# Editing a nanobody against dimethyladenosine transferase

The starting design is a nanobody modelled against dimethyladenosine transferase from Actinomycetota, with its third binding loop, CDR3, making much of the contact.

Target: MSTDRVSVTRTIPAPADRIFAVLADPARHAEIDGSGTVTAARGGSRTLRQGDSFGMDMRWGLRYATRNEVVELEPDRVIAWRTLAPFPLRLLFTGRTWRYDLRPVEGGTQVTETWDVSTEAPLGRPAVRRLADSTRRSMERTLERLEAVVADGHQR

Starting nanobody: EVQLVESGGGTVQPGGSLRLSCEVSGTGFDIAALGWDRQAPGKQRELVATIFTPGVTVYADSVKGRFAISRDKDKNTVYLEMNNLKPEDTAVYYCDVYLLNEHSVFKADSWGQGTQVTVSS

Here is the predicted structure of the unmutated complex.
């Protein structure tokens, strides 16, 4: 079993297409981001497709921007992306993968969020792996916020 | 806030050597890499050398074999040993800090004053 994956799961009482619409729109990511670092999407609201790139404005004491690539997308079921590191960083930091799996269940949708360090280059993994505990906490907050956002469409 | 203080620049003749240093403070952040870039008058800023946390080093082709980057983990100091200096190495040299969090690896948007290196006959 790989120790380079962290997954959290939450059943959200909403249909999969409503949940997916939030995940597939970078402009909505700041609303759900459990890390507190995502501030805005670059380029505004849109629905992502397989192979699309999107940028996010970030703040973590310091301001920075990310560039992300959608690596898997199955409408209403799966979306995954990898955050691309700029040169020279990508020589060791090839990008961990963020993945959401949506499964319809009685009472709503089972949403599984996965953070996968195994997509990093081997020499970069130890440094990224050290973030697993804090990342799990952020992922749990993301799913809580995602539930709130899809339940409360008239307040936002 | 990450603060960077570069030093060690100066004027040397072609073929000379210099050692640059950069002290990094404000280290509440996970550091992915440290490095050096430079900017000559009228030119774009360019990457010179990077040392990653596991010790891996990368150099620009123009300086490979002449420059050596190293790090003192105990003092959060990065060094650039420059040998066989050429007039085209004349530039202001800046130290870079690359940070890591759960989302990404990125260059910190902080820099020092830089340190001038001048190679003249």
């Amino acid at each position: 079993m790989s120790t380079d994956r962290v997954s959290v799961t939450r059943t959200i009482p909403a249909p999969a297409d409503r949940i997916f619409a939030v995940l597939a729109d970078p402009a909505r990511h700041a609303e759900i981001d459990g890390s507190g670092t995502v501030t805005a999407a670059r380029g505004g609201s849109r629905t992502l497709r397989q192979g699309d790139s999107f940028g996010m404005d970030m703040r973590w004491g310091l301001r920075y921007a990310t560039r992300n690539e959608v690596v898997e997308l199955e409408p209403d079921r799966v979306i995954a992306w990898r955050t691309l590191a700029p040169f020279p960083l990508r020589l060791l930091f090839t990008g961990r993968t963020w993945r959401y799996d949506l499964r319809p269940v009685e009472g709503g949708t089972q949403v599984t969020e996965t953070w996968d360090v195994s997509t990093e280059a081997p020499l970069g993994r130890p440094a990224v792996r050290r973030l697993a505990d804090s990342t799990r906490r952020s992922m749990e907050r993301t799913l809580e916020r995602l539930e709130a956002v899809v339940a409360d469409g008239h307040q936002r | 806030e990450v603060q960077l203080v570069e030093s060690g620049g100066g004027t040397v003749q072609p073929g000379g050597s210099l050692r640059l240093s950069c002290e990094v403070s404000g280290t509440g952040f996970d550091i992915a890499a440290l490095g050096w870039d430079r900017q000559a008058p009228g030119k774009q800023r360019e990457l010179v050398a990077t040392i990653f946390t596991p010790g891996v080093t990368v150099y620009a082709d123009s300086v490979k074999g002449r420059f050596a980057i190293s790090r003192d983990k105990d003092k959060n100091t990065v060094y650039l040993e420059m040998n066989n200096l050429k007039p085209e190495d004349t530039a202001v040299y800046y130290c870079d800090v690359y940070l890591l969090n759960e989302h990404s690896v990125f260059k910190a948007d902080s820099w020092g004053q830089g340190t001038q290196v001048t190679v003249s006959s």

Numbering runs sequentially along each chain, without an antibody scheme. CDR3 meets both polar and aromatic target residues around R96. CDR2 lies across a hydrophobic target patch formed by P88, L89, L91, L92 and F93, while D30 of CDR1 forms a salt bridge with target R130.

All structures here, and all verdicts on binding, are computed rather than measured. Every edit is to the nanobody, and each mutant is built from and compared with the incumbent, the best design so far.

## 1. V58→P, L100→F and V105→K

V58 in CDR2 touches target L91. In CDR3, L100 contacts target F93, A127, V128 and L131, and V105 meets target L89 and F93. Suppose we claim that V58→P, L100→F and V105→K together would impair recognition. True?

Result: True; predicted recognition is greatly impaired, and the incumbent stays. No reliable bound structure emerges. Lysine may be costly beside hydrophobic residues, but this mutant cannot apportion blame.

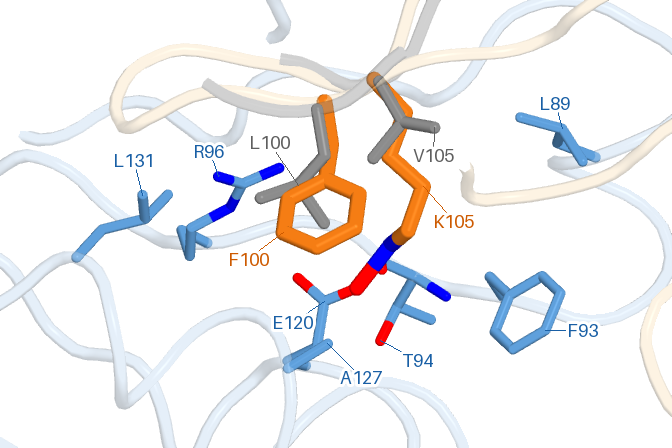
V105→K and L100→F near target L89, F93 and L131, with old side chains gray, new ones orange and target residues blue. These views use one predicted model apiece and draw its polar contacts as dashes; the text follows the consensus of the predictions, so the two can differ.

## 2. A32→V, N101→F and V105→T

A32 in CDR1 touches target F93. CDR3's N101 contacts target W60 and hydrogen-bonds to Y64 and R96, while V105 meets target L89 and F93. Is the combined effect of A32→V, N101→F and V105→T on predicted affinity positive, negative or null?

Result: Positive, and all three edits carry forward. V32 still touches target F93. F101 lies against target T37 and W60, losing the Y64 bond but keeping its backbone bond to R96. T105 retains valine's contacts and adds a hydrogen bond to target R96. Fuller packing and a well-placed hydroxyl may both help, though no edit is isolated.

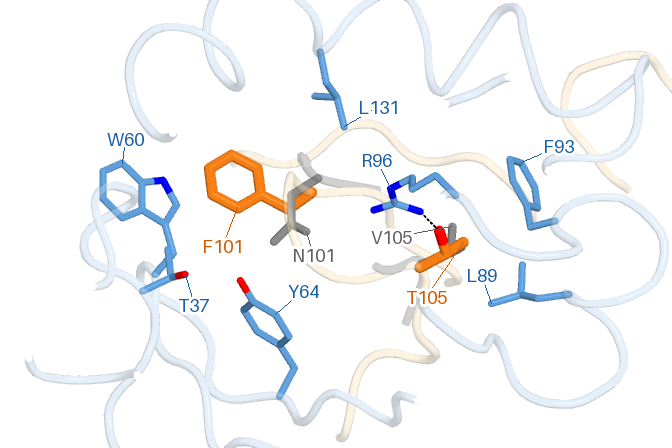
V105→T and N101→F with target T37, W60, F93 and R96.

## 3. H103→N

H103 in CDR3 hydrogen-bonds to target D33 and S35 and rests against M58 and W98. Would H103→N be a gain or a loss for binding?

Result: Neither; predicted binding is about the same, so H103 stays. Asparagine keeps contact with target W98 and bonds to T37 instead, which may offset the lost interactions.

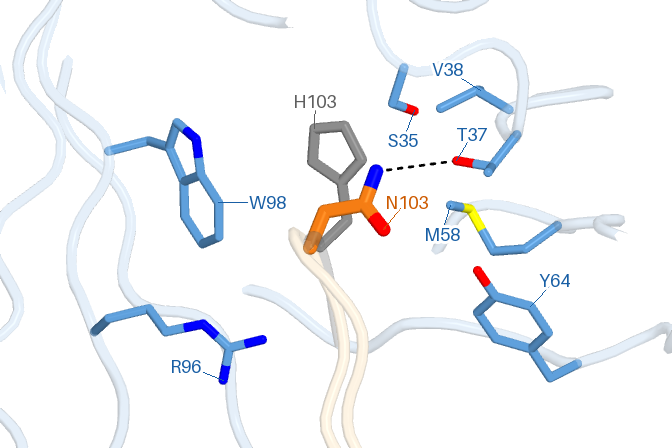
H103→N with target S35, T37, M58 and W98.

## 4. V56→L

V56 in CDR2 only grazes target L92 and L123. Should V56→L count as a gain-of-binding mutant?

Result: No, it is predicted to be neutral, and V56 remains. The longer leucine settles against target L92, but this peripheral contact apparently adds little.

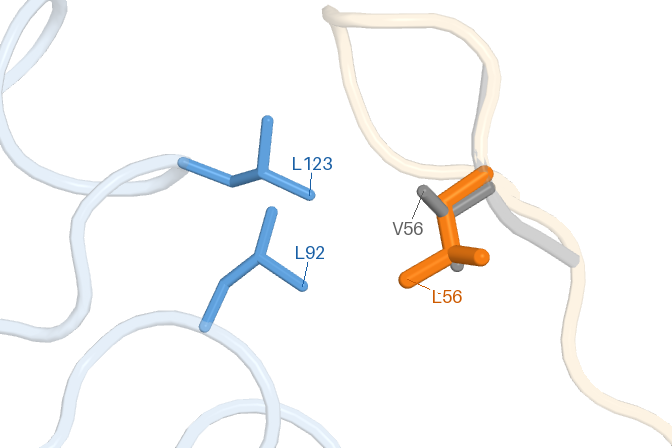
V56→L beside target L92 and L123.

## 5. Y98→K

Y98 in CDR3 lies against target P88 and L89. Is it true that Y98→K would impair recognition?

Result: True, computed recognition suffers, and tyrosine stays. Lysine reaches target L89 but loses P88, and the nanobody's F29 loses target L62 and Y64. A broad ring probably covers this nonpolar surface better than a flexible, charged chain.

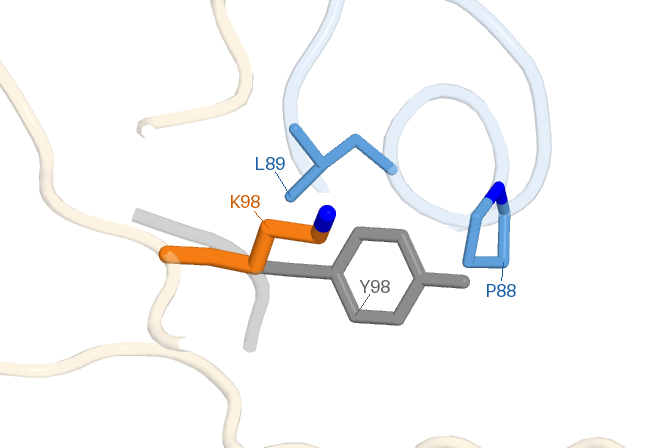
Y98→K beside target P88 and L89.

## 6. L100→F

CDR3's L100 sits against A127, V128 and L131 on a target helix. Taken alone, does L100→F have a positive, negative or null effect on predicted affinity?

Result: Strongly negative, so leucine stays. The complex cannot be modelled with confidence, leaving the new contacts unknown. The site may fit leucine's shape too closely to admit a rigid ring.

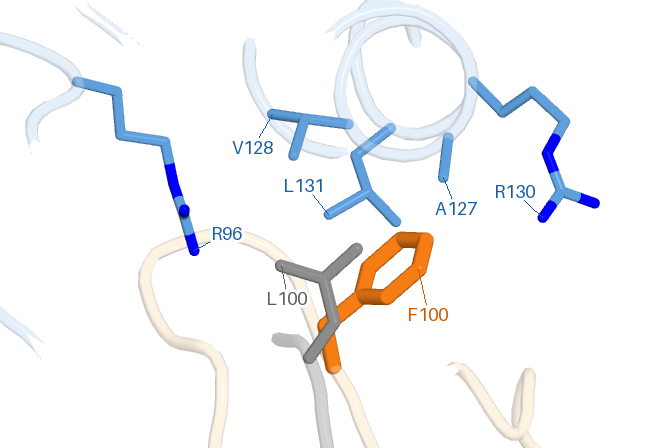
L100→F with target A127, V128 and L131.

## 7. H103→L, S104→W and S110→L

In CDR3, H103 bonds to target D33 and S35, S104 touches target Y64 and bonds to A65 and R96, and the nanobody's S110 has no lasting contact. Would H103→L, S104→W and S110→L together be a gain or a loss?

Result: A large predicted loss, and the incumbent holds. There is no trustworthy pose to inspect. Lost hydrogen bonds or crowding by tryptophan are plausible causes, but cannot be separated.

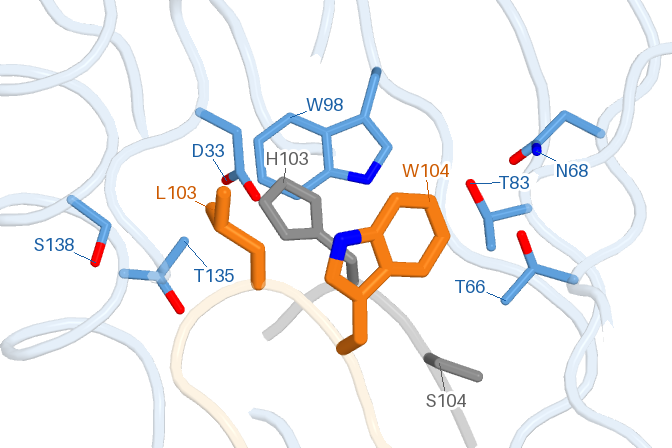
H103→L and S104→W with target D33, T66, T83 and W98.

## 8. F52→S

F52 in CDR2 spans target P88, L89, L92 and F93. Should we expect F52→S to gain binding?

Result: No, it loses binding in the prediction, and F52 is retained. Serine merely brushes target L89 and L92. Other nanobody residues pick up contacts nearby, but these apparently cannot replace the ring's hydrophobic surface.

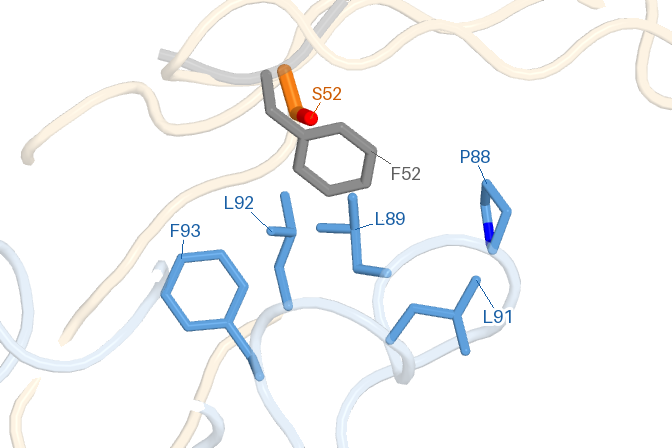
F52→S with target P88, L89, L92 and F93.

## 9. S104→A

CDR3's S104 touches target Y64, hydrogen-bonds to the backbone of target A65, and uses its own backbone to bond to target R96. The claim is that S104→A would impair recognition. True?

Result: Not true; predicted recognition improves, and this mutant becomes the incumbent. Alanine keeps the interactions with target Y64 and R96 while giving up A65. Perhaps the hydroxyl's bond never repaid the cost of shedding its water.

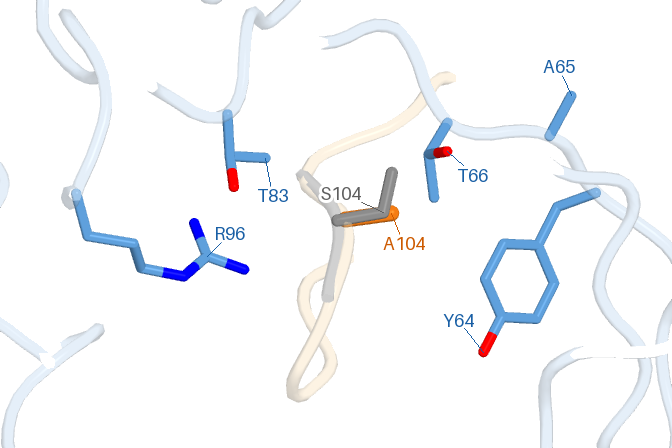
S104→A with target Y64, A65 and R96.

## 10. P54→V

P54 in CDR2 rests on target L92. Is the effect of P54→V on computed affinity positive, negative or null?

Result: Positive, and V54 joins the incumbent. Valine only skims target L92 and L123, so the contacts do not explain the gain. Removing proline's backbone constraint might let the loop settle differently.

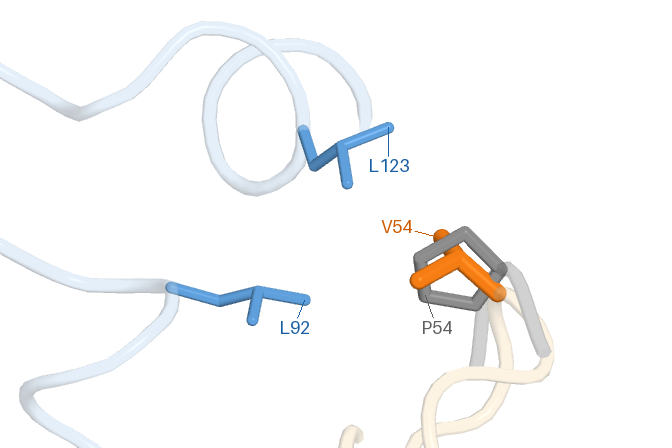
P54→V beside target L92 and L123.

## 11. V56→A, Y98→F and L100→Y

CDR2's V56 touches target L92. In CDR3, Y98 covers target P88 and L89, and L100 meets target A127, V128 and L131. Would V56→A, Y98→F and L100→Y add up to a gain or a loss?

Result: A large loss in predicted binding, and none is kept. The mutant's placement is uncertain. Tyrosine at 100 is a reasonable suspect, given how phenylalanine fares there alone, although the other edits may contribute.

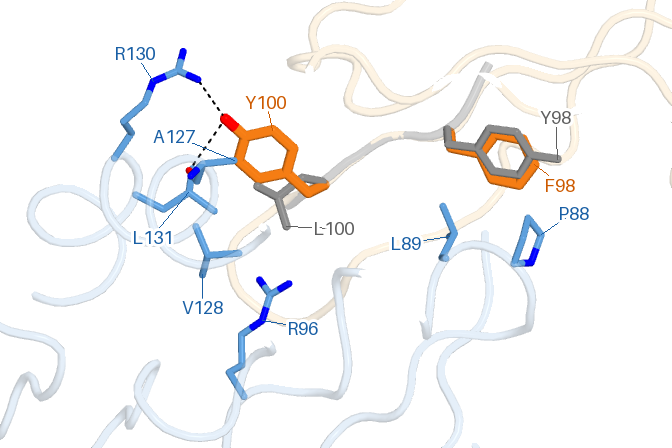
L100→Y and Y98→F with target P88, L89, V128 and L131.

## 12. V32→L, Y98→R and L100→I

CDR1's V32 contacts target F93, while CDR3's Y98 covers target P88 and L89 and its L100 meets the target helix around V128. Do V32→L, Y98→R and L100→I make a gain-of-binding mutant?

Result: No, predicted binding falls sharply, and the incumbent stands. Without a dependable structure, we can only suggest causes: arginine puts charge where lysine fares poorly, and the other edits reshape hydrophobic contacts.

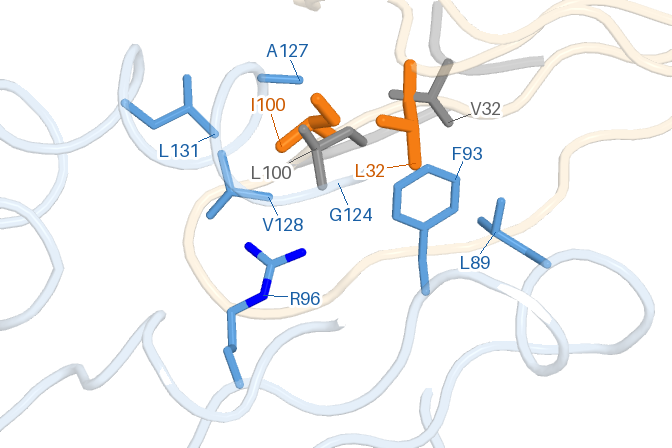
L100→I and V32→L with target F93, A127, V128 and L131.

## 13. H103→N

With A104 and V54 now in the nanobody, H103 still bonds to target D33 and S35 and contacts M58 and W98. In this setting, H103→N would impair recognition. True?

Result: Not true; modelled recognition stays about steady, and the incumbent keeps histidine. Asparagine loses the packing but bonds to target T37 and Y64, again suggesting that this region offers alternative polar partners.

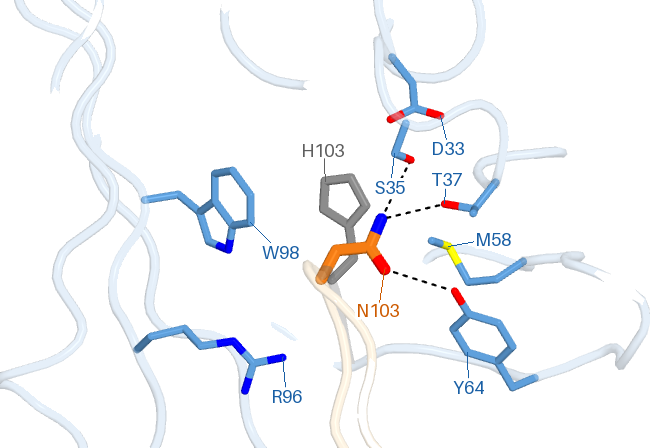
H103→N with target D33, S35, T37 and Y64.

## 14. V58→A

V58 in CDR2 leans on target L91. Is V58→A positive, negative or null for predicted affinity?

Result: Negative, so valine stays. Alanine scarcely reaches target L91, and although the nanobody's F52 now contacts that residue, it probably cannot make up for the missing methyl groups.

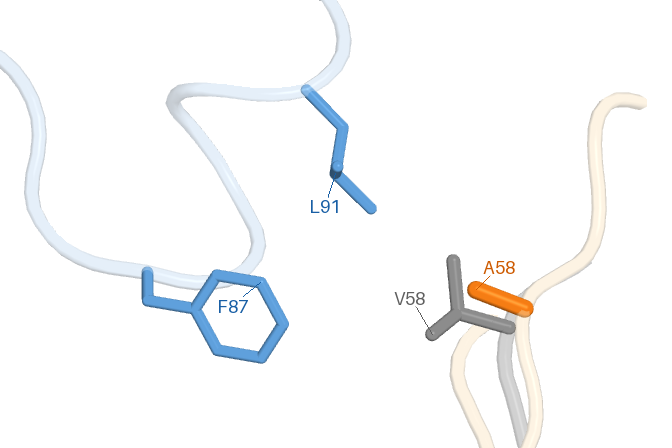
V58→A beside target F87 and L91.

## 15. T105→L

T105 in CDR3 contacts target L89 and F93 and hydrogen-bonds to R96. Would T105→L be a gain or a loss for binding?

Result: A large computed loss, and threonine remains. Leucine keeps the hydrophobic contacts and adds target A85, but loses the R96 bond, while the nanobody's F29 and E102 also shed contacts. Since the original valine lacks that bond too, leucine's extra bulk is probably part of the problem.

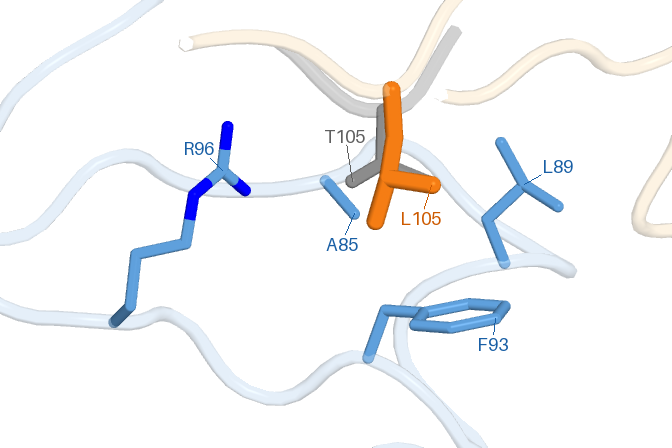
T105→L with target A85, L89, F93 and R96.

## 16. E102→Q, H103→T and A104→E

In CDR3, E102 bonds to target R96, S134 and S138, H103 bonds to target D33 and S35, and A104 touches target Y64. Should E102→Q, H103→T and A104→E together be expected to gain binding?

Result: No, predicted binding drops steeply, and the incumbent is unchanged. Q102 makes only glancing contacts. T103 touches target W98 and T135 and bonds through its backbone to R96, but loses D33 and S35. E104 lies against target Y64 and T66. Disruption of the loop's hydrogen-bond network is a likely cause, with no single edit isolated.

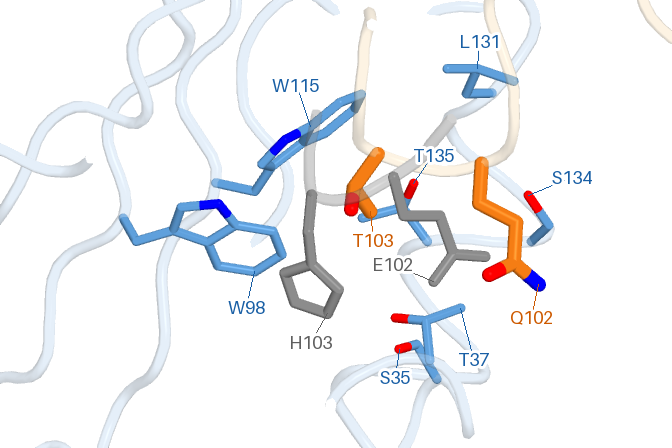
E102→Q and H103→T with target S35, W98, S134 and T135.

## The final design and what the target wants

The best design is mutant 10, carrying A32→V, P54→V, N101→F, S104→A and V105→T. It is predicted to bind far better than the start, with a confidently modelled interface.

Final nanobody: EVQLVESGGGTVQPGGSLRLSCEVSGTGFDIVALGWDRQAPGKQRELVATIFTVGVTVYADSVKGRFAISRDKDKNTVYLEMNNLKPEDTAVYYCDVYLLFEHATFKADSWGQGTQVTVSS

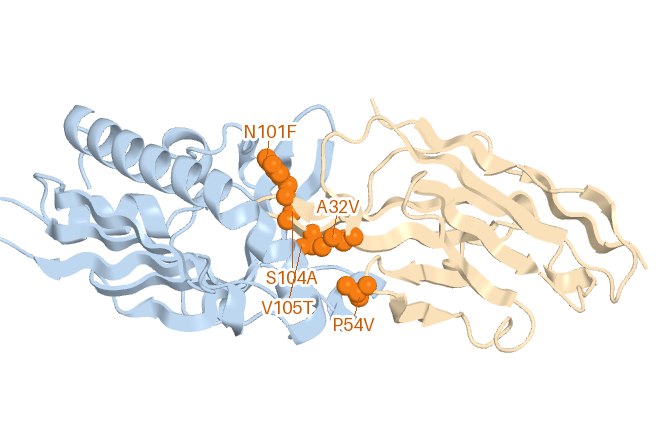
The final complex, with the target pale blue, the nanobody pale orange and side chains that differ from the start as orange spheres.

The predictions favor hydrophobic cover for the target patch from P88 to F93, supplied by the nanobody's aromatic F52 and Y98 and its branched V58. They also prefer valine to proline at 54, and leucine at 100 against the target helix.

Further along CDR3, they favor a small alanine at 104 and accept either histidine or asparagine as a hydrogen-bonding partner at 103. V32, F101 and T105 are supported as a group. E102 bonds to target S134 and S138, though its individual value is untested.

The predictions argue against shrinking nanobody positions 52 or 58, placing positive charge at 98, putting an aromatic ring at 100, or replacing the compact, polar T105 with a bulkier side chain.